Scientist: What surface of the target does this binder cover?

Colleague: The target is a bacterial 2-hydroxychromene-2-carboxylate isomerase, and the site is a patch of helices and loops mixing nonpolar, polar and charged side chains. An 85-residue minibinder covers it, mainly with its third helix. The structures and binding effects here are plausible, but all are computed rather than measured.

Scientist: The target sequence is: MKLEFWFEFASTYSYLTAMRLPDEAAKRGIEVTWRPFLLGPIFAAQGLETTPFLVYPMKGRYLLRDMDRRARALGLEFYLPDTFPQNGLLAARVATAALPDPAGMRFCQNVYQAEFAHGQTIADPDVVARCAKDAGLDAEILDRAQTDPVKQALRATTEEALSRGIFGAPSFTVGDELFWGDDRLEDAFDWAAKHG

The starting binder is: GQEDLNRRYREVLEKAEAILAKYPEQVPQSLKDLIELMRRVAESGKATEEDFLDVEIELYFVVWQAPEPPRKEARELLEFAKEQI

Predicted starting complex, target first:
């Protein structure tokens, strides 16, 4: 059965998932569809005025410490950038235009690393362009990302996320089943294997 | 018509510019970038419904990133922008 990975570039835990998912899915023979979406509309629909990270400081501090531990366990660097949450809209549009090409997945990994390993601002088109070039995407990808069909596709994917009850990132869907959080990835894999 | 869309788009732009003028040190870069984009669209005289949806989507990031007090005004602008289409 196919697993869908729903991610948003402002999400810290989605960075962990993005970096480990291709290899771990391949080892299990599980096909993954990468679904970029936007958390802003999702939070607004739930009545949240800003990111939960900022409105709940004690939990936010815990999440930073937990990210430190989990990133280290995976051999990944993690630093919260000075600008957070970041505006990942351009990156999400590039991902929408490039996926499901493997270069699109590498692009997503490059963006997460630029943001959370190198402290770069992913709203900067030059950062996104470098991530795209290093992933092997063609020079026109940023222009294509800003076309109406790509913008419409990302909006539609975000609306689908909301309609399916997705309330955060990372999320995984297998048919009608919803799993939320990087620490639920193995459960999502197990479900896909049993019902495939 | 086109002239009505252009007028409504300029109104959204004027409100965004007012927020920047009132809170120049507190607004996130996303608002400044959005204003530059809106100025180009407004100057073209060819604003479309897609341009309004772009403004809406960017305003979610502005609200998300902004501290108070500008966050409240950005939120009000977001709702105003949604009403224009």
């Amino acid at each position: 059965m196919k697993l869908e990975f729903w991610f948003e570039f402002a999400s810290t835990y989605s960075y962990l998932t993005a970096m480990r998912l291709p290899d771990e899915a391949a080892k299990r023979g599980i096909e993954v569809t990468w679904r970029p979406f936007l958390l802003g509309p999702i939070f607004a629909a739930q009545g949240l005025e800003t990111t939960p990270f900022l409105v709940y400081p004690m939990k936010g501090r815990y999440l930073l410490r937990d990210m430190d531990r989990r990133a280290r366990a995976l051999g990944l660097e993690f630093y919260l950038p000075d600008t957070f949450p970041q505006n990942g809209l351009l990156a999400a549009r590039v991902a929408t235009a490039a996926l499901p090409d493997p270069a699109g997945m590498r692009f997503c990994q490059n963006v997460y690393q630029a943001e959370f390993a190198h402290g770069q601002t992913i709203a900067d088109p030059d950062v996104v362009a470098r991530c795209a070039k290093d992933a092997g995407l063609d020079a026109e990808i940023l222009d294509r990302a800003q076309t109406d069909p790509v913008k419409q596709a990302l909006r539609a994917t975000t609306e689908e996320a909301l309609s399916r009850g997705i309330f955060g990132a990372p999320s995984f869907t297998v048919g009608d089943e919803l799993f939320w959080g990087d620490d639920r990835l193995e459960d999502a894999f197990d479900w896909a294997a049993k019902h495939g | 018509g086109q002239e009505d869309l252009n007028r409504r788009y300029r109104e959204v732009l004027e409100k965004a510019e007012a927020i920047l003028a009132k809170y120049p040190e507190q607004v996130p870069q996303s608002l400044k970038d959005l204003i530059e984009l809106m100025r180009r669209v407004a100057e073209s005289g060819k604003a479309t419904e897609e341009d309004f949806l772009d403004v809406e989507i960017e305003l979610y990031f502005v609200v998300w990133q902004a501290p108070e007090p500008p966050r409240k005004e950005a939120r009000e602008l977001l709702e105003f922008a949604k009403e224009q289409i």

Each trial is compared with the best design so far, the parent. What does the binder replacement Trp64Phe do?

Colleague: Trp64, in the third helix, touches target Glu8, Ala10, Leu39, Phe43, Thr50, Thr51 and Pro85, with a backbone hydrogen bond to Thr50. Computed binding goes down. Phenylalanine reaches only target Gly40, Phe43 and Thr50, so the smaller ring probably underfills the space.

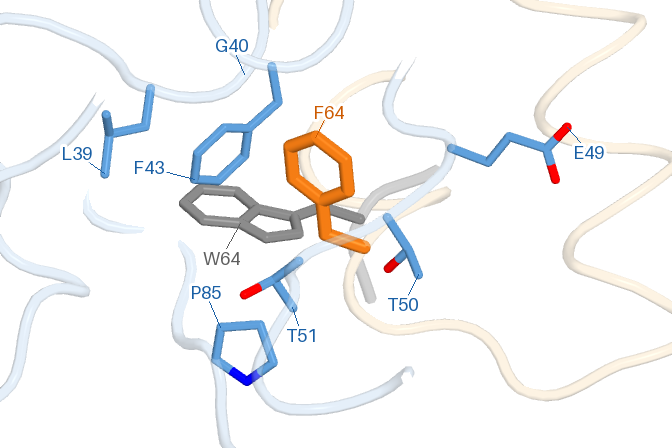
Trp64Phe near target Phe43, Thr50 and Pro85, with the old side chain gray, the new one orange and target residues blue. These views use one predicted model apiece and draw its polar contacts as dashes; the discussion ignores those that don't recur across predictions.

Scientist: What about Glu58Asn, in the same helix?

Colleague: Glu58 hydrogen-bonds to target Asn87 and rests against Leu89. The variant ranks better and becomes the parent. Asn58 only grazes those residues, so direct contacts don't explain the gain. Removing a negative charge may help, and binder Glu68 also no longer sits close to the like-charged target Glu49.

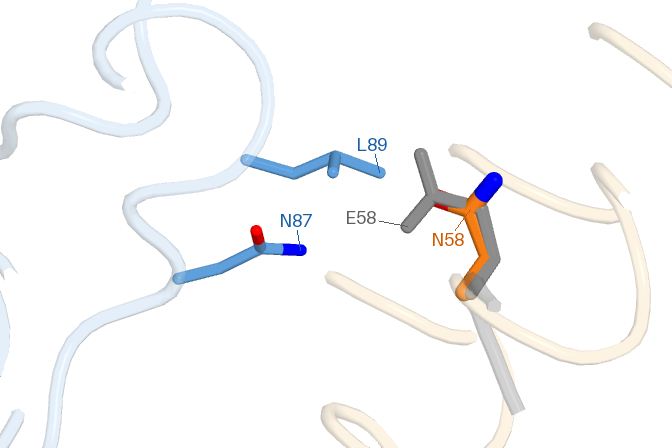
Glu58Asn beside target Asn87 and Leu89.

Scientist: How does Val63Thr fare?

Colleague: Val63, also in the third helix, just brushes target Glu49 and Thr50. Predicted affinity is about unchanged, and the parent stays. Threonine skims only Glu49. Although some neighboring contacts shift, this position seems peripheral enough to accept a polar group of similar size.

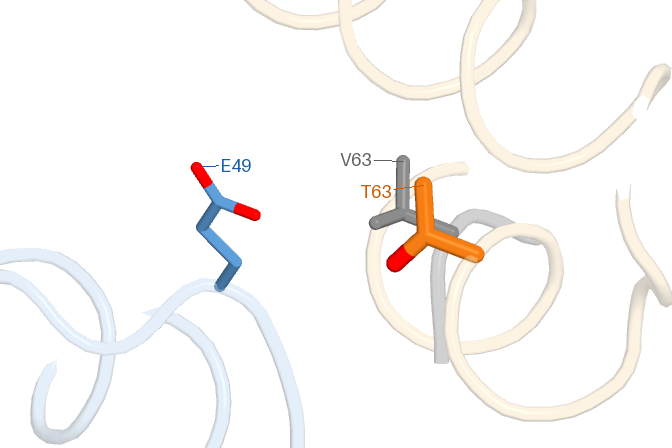
Val63Thr next to target Glu49.

Scientist: And Phe61Asp?

Colleague: Phe61 extends from the third helix onto target Leu38, Asn87 and Leu89. The variant is far inferior by the score. It has no reliable modelled placement, so its contacts are unknown. Putting a charge where a ring meets two leucines is plausibly costly.

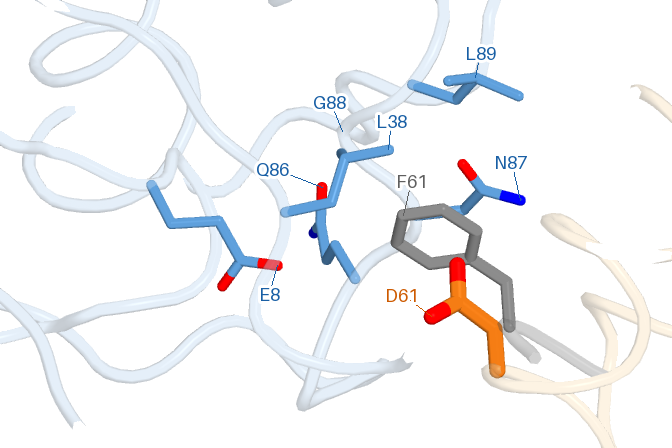
Phe61Asp with target Leu38, Asn87 and Leu89.

Scientist: What happens with Gly1Ser/Asn58Glu?

Colleague: Gly1, at the binder's tip, has no lasting contact with the target, while Asn58 lightly touches target Asn87 and Leu89. Predicted affinity falls sharply. Ser1 finds no steady partner either, and Glu58 regains its hydrogen bond to Asn87 and its contact with Leu89. The earlier comparison at position 58 makes the glutamate a suspect, but this pair alone cannot assign the loss.

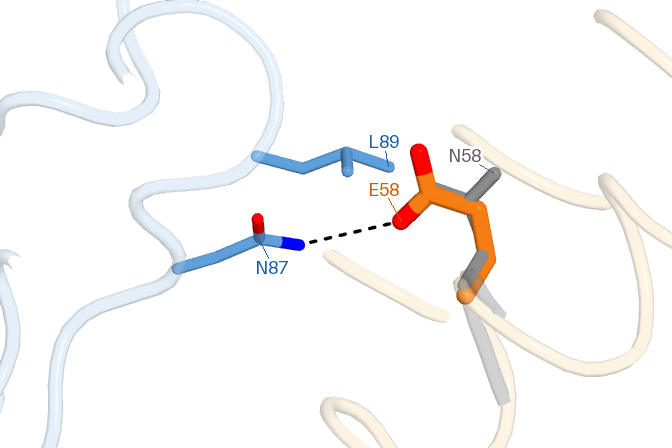
Asn58Glu beside target Asn87 and Leu89.

Scientist: What does Leu53Phe do?

Colleague: Leu53, early in the third helix, lies against target Arg155. Computed binding goes up, and Phe53 joins Asn58 in the parent. The ring keeps Arg155 and also reaches target Leu38, perhaps filling the gap more fully. Elsewhere, binder Asn58 gains a hydrogen bond to target Asn87, and binder Glu50 trades the like-charged target Asp148 for Gln152, which may also contribute.

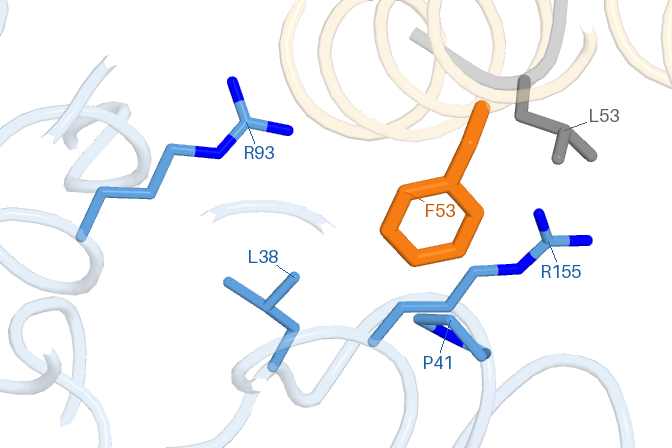
Leu53Phe among target Leu38, Pro41, Arg93 and Arg155.

Scientist: And Asn58Glu by itself, on this parent?

Colleague: Asn58 now hydrogen-bonds to target Asn87. The replacement ranks far worse. Glutamate makes that bond too, and binder Glu50 adds a contact with target Lys151, so the contacts offer no clear explanation. Possibly the longer, charged side chain pays more for shedding water here than a neutral amide does.

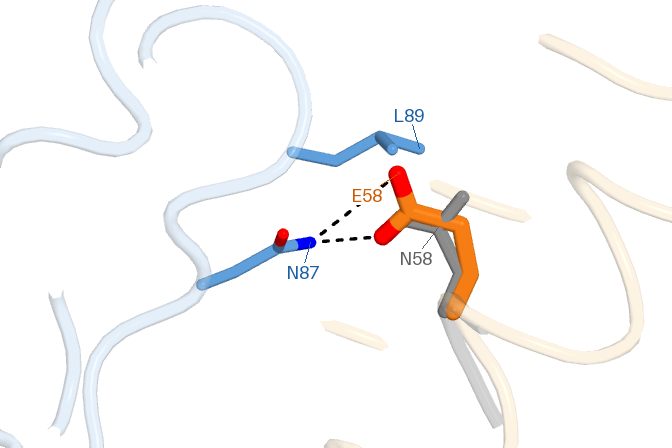
Asn58Glu with target Asn87 and Leu89.

Scientist: How about Phe53Tyr/Phe61Tyr?

Colleague: In this parent, Phe53 touches target Leu38 and Arg155, and Phe61 lies along the target loop at Pro85, Gln86 and Asn87. Predicted affinity rises, so both tyrosines are carried forward. Tyr53 keeps only Arg155, while Tyr61 touches Gln86 and Asn87 and hydrogen-bonds to target Glu8. Binder Trp64 also picks up target Leu39, and binder Gln65 meets target Thr83. A hydroxyl pairing with a carboxylate is an appealing explanation, but the replacements come together and neither can take the credit alone.

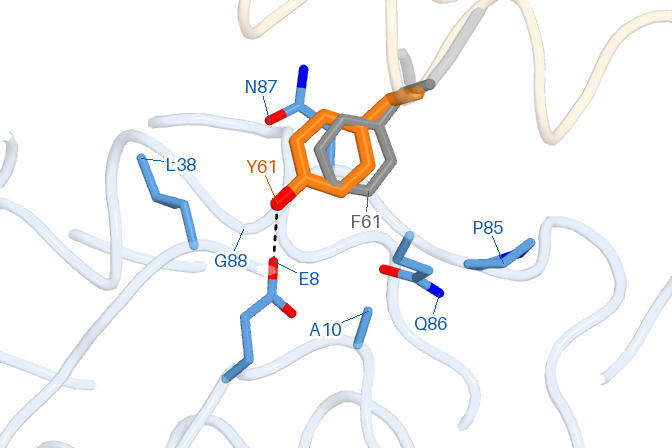
Phe61Tyr near target Glu8, Gln86 and Asn87.

Scientist: What comes of Trp64Met?

Colleague: Trp64 now nestles among target Leu39, Gly40, Phe43, Thr50, Thr51 and Pro85. This variant is inferior by the score. Methionine retains just Thr51 and Pro85. It is nonpolar, but a slim, flexible chain apparently cannot span the target's helix and loops as the broad indole ring does.

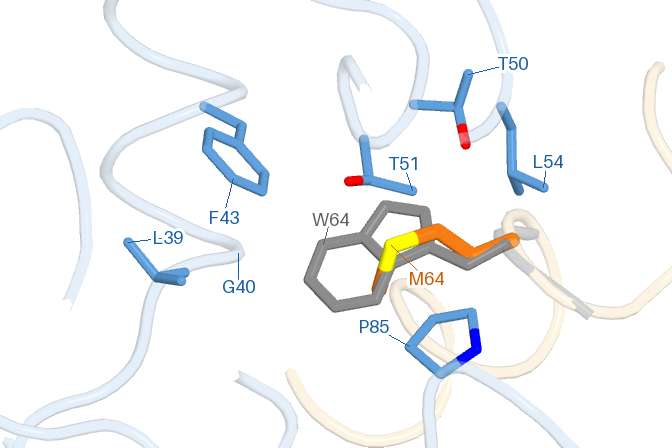
Trp64Met among target Leu39, Phe43, Thr51 and Pro85.

Scientist: And Trp64Phe, with the tyrosines in place?

Colleague: The tryptophan starts from those same contacts, stretching from target Leu39 to Pro85. Computed binding goes down. Phenylalanine preserves all of them except Leu39, which suggests that being aromatic is not enough and that the larger ring system matters.

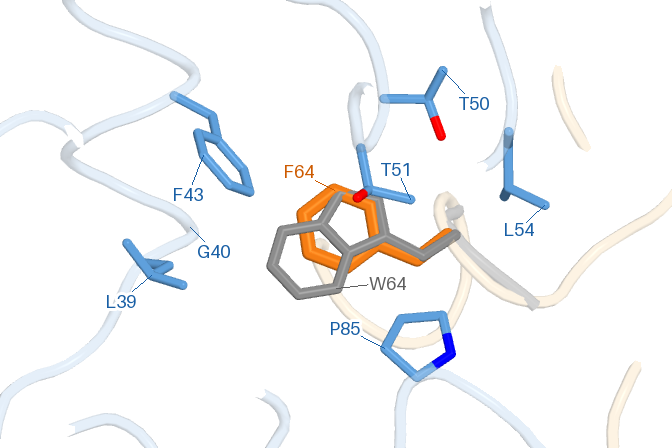
Trp64Phe among target Leu39, Gly40, Phe43 and Pro85.

Scientist: What is the effect of Tyr60Glu?

Colleague: Tyr60, in the third helix, covers Gly40, Pro41 and Ala44 on a target helix. The design ranks worse. Glutamate touches only Gly40. These small residues offer a shallow, uncharged surface, which probably suits a flat ring and gives a carboxylate little to pair with.

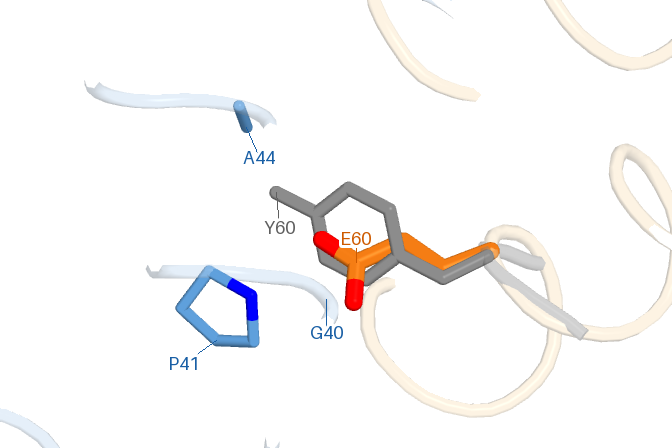
Tyr60Glu facing target Gly40, Pro41 and Ala44.

Scientist: How does Tyr60Leu/Tyr61Asn compare?

Colleague: Tyr60 covers that same patch, while Tyr61 bonds to target Glu8 and leans on Gln86 and Asn87. Predicted affinity falls steeply. Leu60 keeps target Gly40 and Pro41 but loses Ala44. Asn61 touches Asn87 and hydrogen-bonds to the backbone of target Pro85, giving up Glu8 and Gln86. Binder Trp64 and Gln65 also lose target Leu39 and Thr83, respectively. Either missing ring could be responsible, or both.

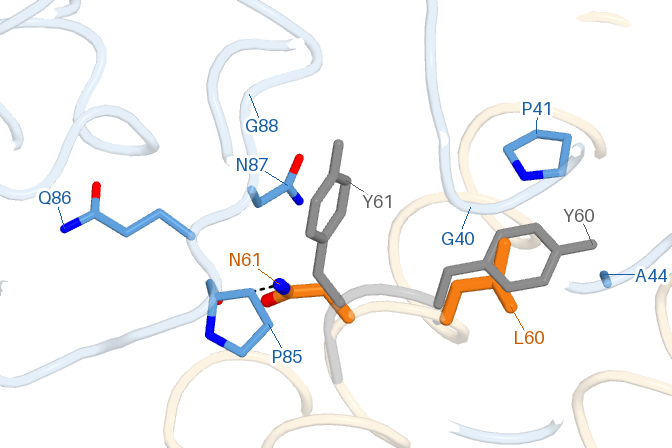
Tyr60Leu/Tyr61Asn near target Gly40, Pro41, Pro85 and Asn87.

Scientist: What about Tyr61Glu?

Colleague: The tyrosine links target Glu8 with the Gln86 and Asn87 loop. Computed binding goes down a long way. Glutamate touches and hydrogen-bonds to Asn87 alone, while binder Trp64 loses target Leu39 and Phe43, and binder Gln65 loses target Thr83. An acid near Glu8 may be repelled, and removing the ring seems to unsettle its neighbors.

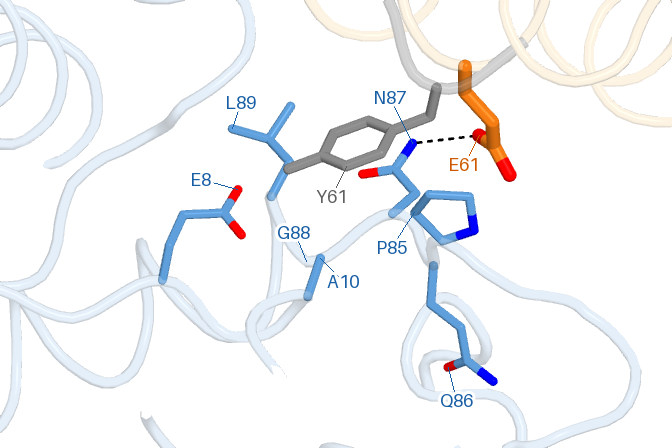
Tyr61Glu near target Glu8, Gln86 and Asn87.

Scientist: And Tyr61Ser?

Colleague: Again the starting partners are target Glu8, Gln86 and Asn87. The serine variant is inferior by the score. It keeps only Asn87, and binder Trp64 loses target Leu39. The loss is milder than with glutamate, consistent with one cost for removing the ring and another for adding negative charge.

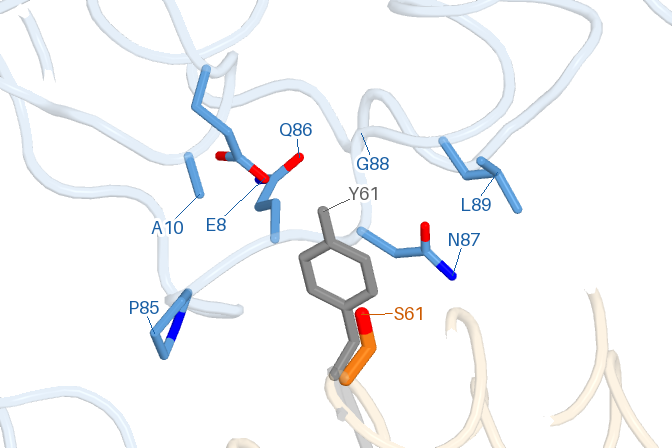
Tyr61Ser with target Glu8, Gln86 and Asn87.

Scientist: What does Tyr60His/Tyr61Asp give?

Colleague: Tyr60 lies over target Gly40, Pro41 and Ala44, and Tyr61 meets target Glu8, Gln86 and Asn87. The pair ranks far worse. His60 holds Gly40 and Pro41, and Asp61 contacts only Asn87, with a hydrogen bond. Binder Trp64 loses target Leu39, Gly40 and Thr51. This fits the other acidic replacements at position 61, though the histidine's share cannot be separated.

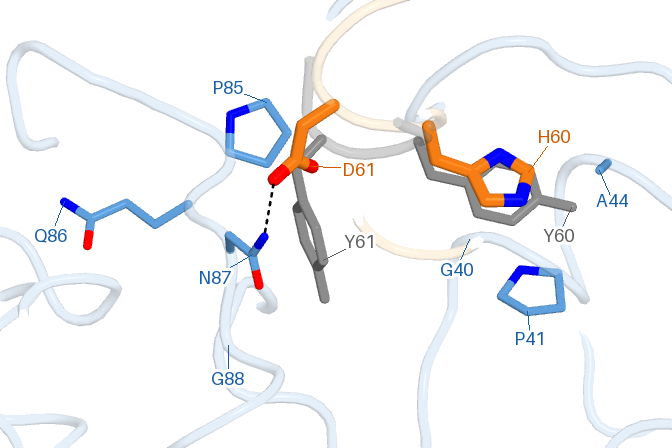
Tyr60His/Tyr61Asp near target Gly40, Pro41, Ala44 and Asn87.

Scientist: How does Tyr60Leu fare alone?

Colleague: Tyr60 again starts on target Gly40, Pro41 and Ala44. Predicted affinity falls greatly. Leucine reaches only Gly40, and binder Trp64 loses target Leu39. A large loss thus needs no change at position 61, and the patch seems to favor the ring's shape over mere hydrophobicity. The contacts don't clearly explain why leucine fares worse than glutamate.

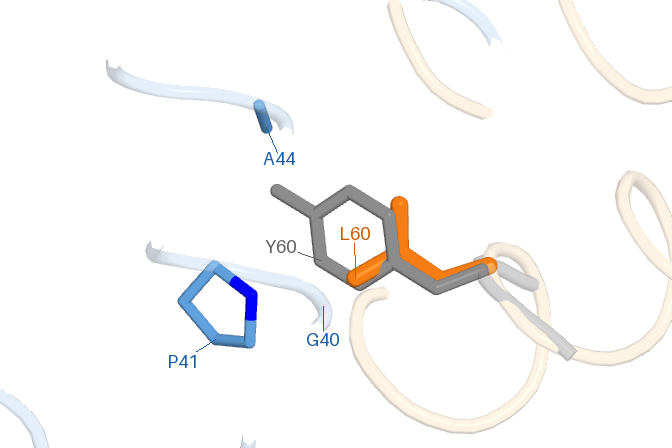
Tyr60Leu facing target Gly40, Pro41 and Ala44.

Scientist: Which design is best overall?

Colleague: The one carrying Leu53Tyr/Glu58Asn/Phe61Tyr. It ranks far better than the start, and its interface is predicted with confidence.

Its sequence is: GQEDLNRRYREVLEKAEAILAKYPEQVPQSLKDLIELMRRVAESGKATEEDFYDVEINLYYVVWQAPEPPRKEARELLEFAKEQI

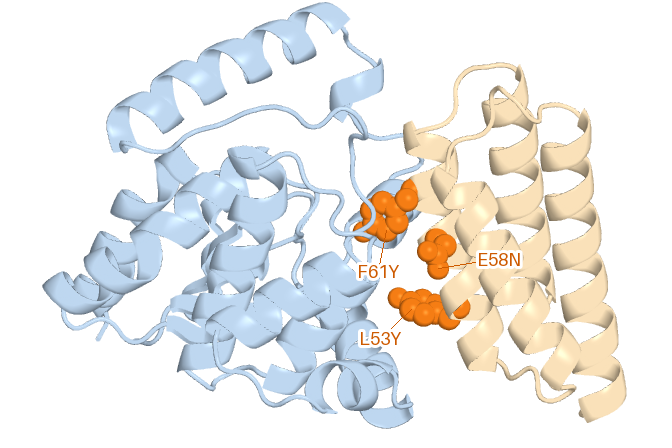
The whole final complex, with the target pale blue, the binder pale orange and side chains that differ from the start as orange spheres.

Scientist: So what does this target want from a binder?

Colleague: The predictions favor a helix presenting a cluster of large aromatic side chains. Tryptophan at 64 spans the space from target Leu39 and Phe43 to Thr50 and Pro85. Tyrosine at 60 covers target Gly40, Pro41 and Ala44, and tyrosine at 61 follows the target's Asn87 loop while bonding to Glu8. They also favor an aromatic ring at 53, against target Arg155, and neutral asparagine at 58, beside target Asn87.

Other modelled contacts go untested. Binder Ile57 sits against target Leu38, Pro41 and Leu89, and salt bridges join binder Glu50 to target Arg155, binder Asp54 to target Arg93 and Lys151, and binder Arg75 to target Glu49.

Position 63 tolerates threonine. What the predictions disfavor is an acidic side chain at 58, 60 or 61, or a smaller one at 60, 61 or 64, even when it is nonpolar or offers a hydrogen bond of its own.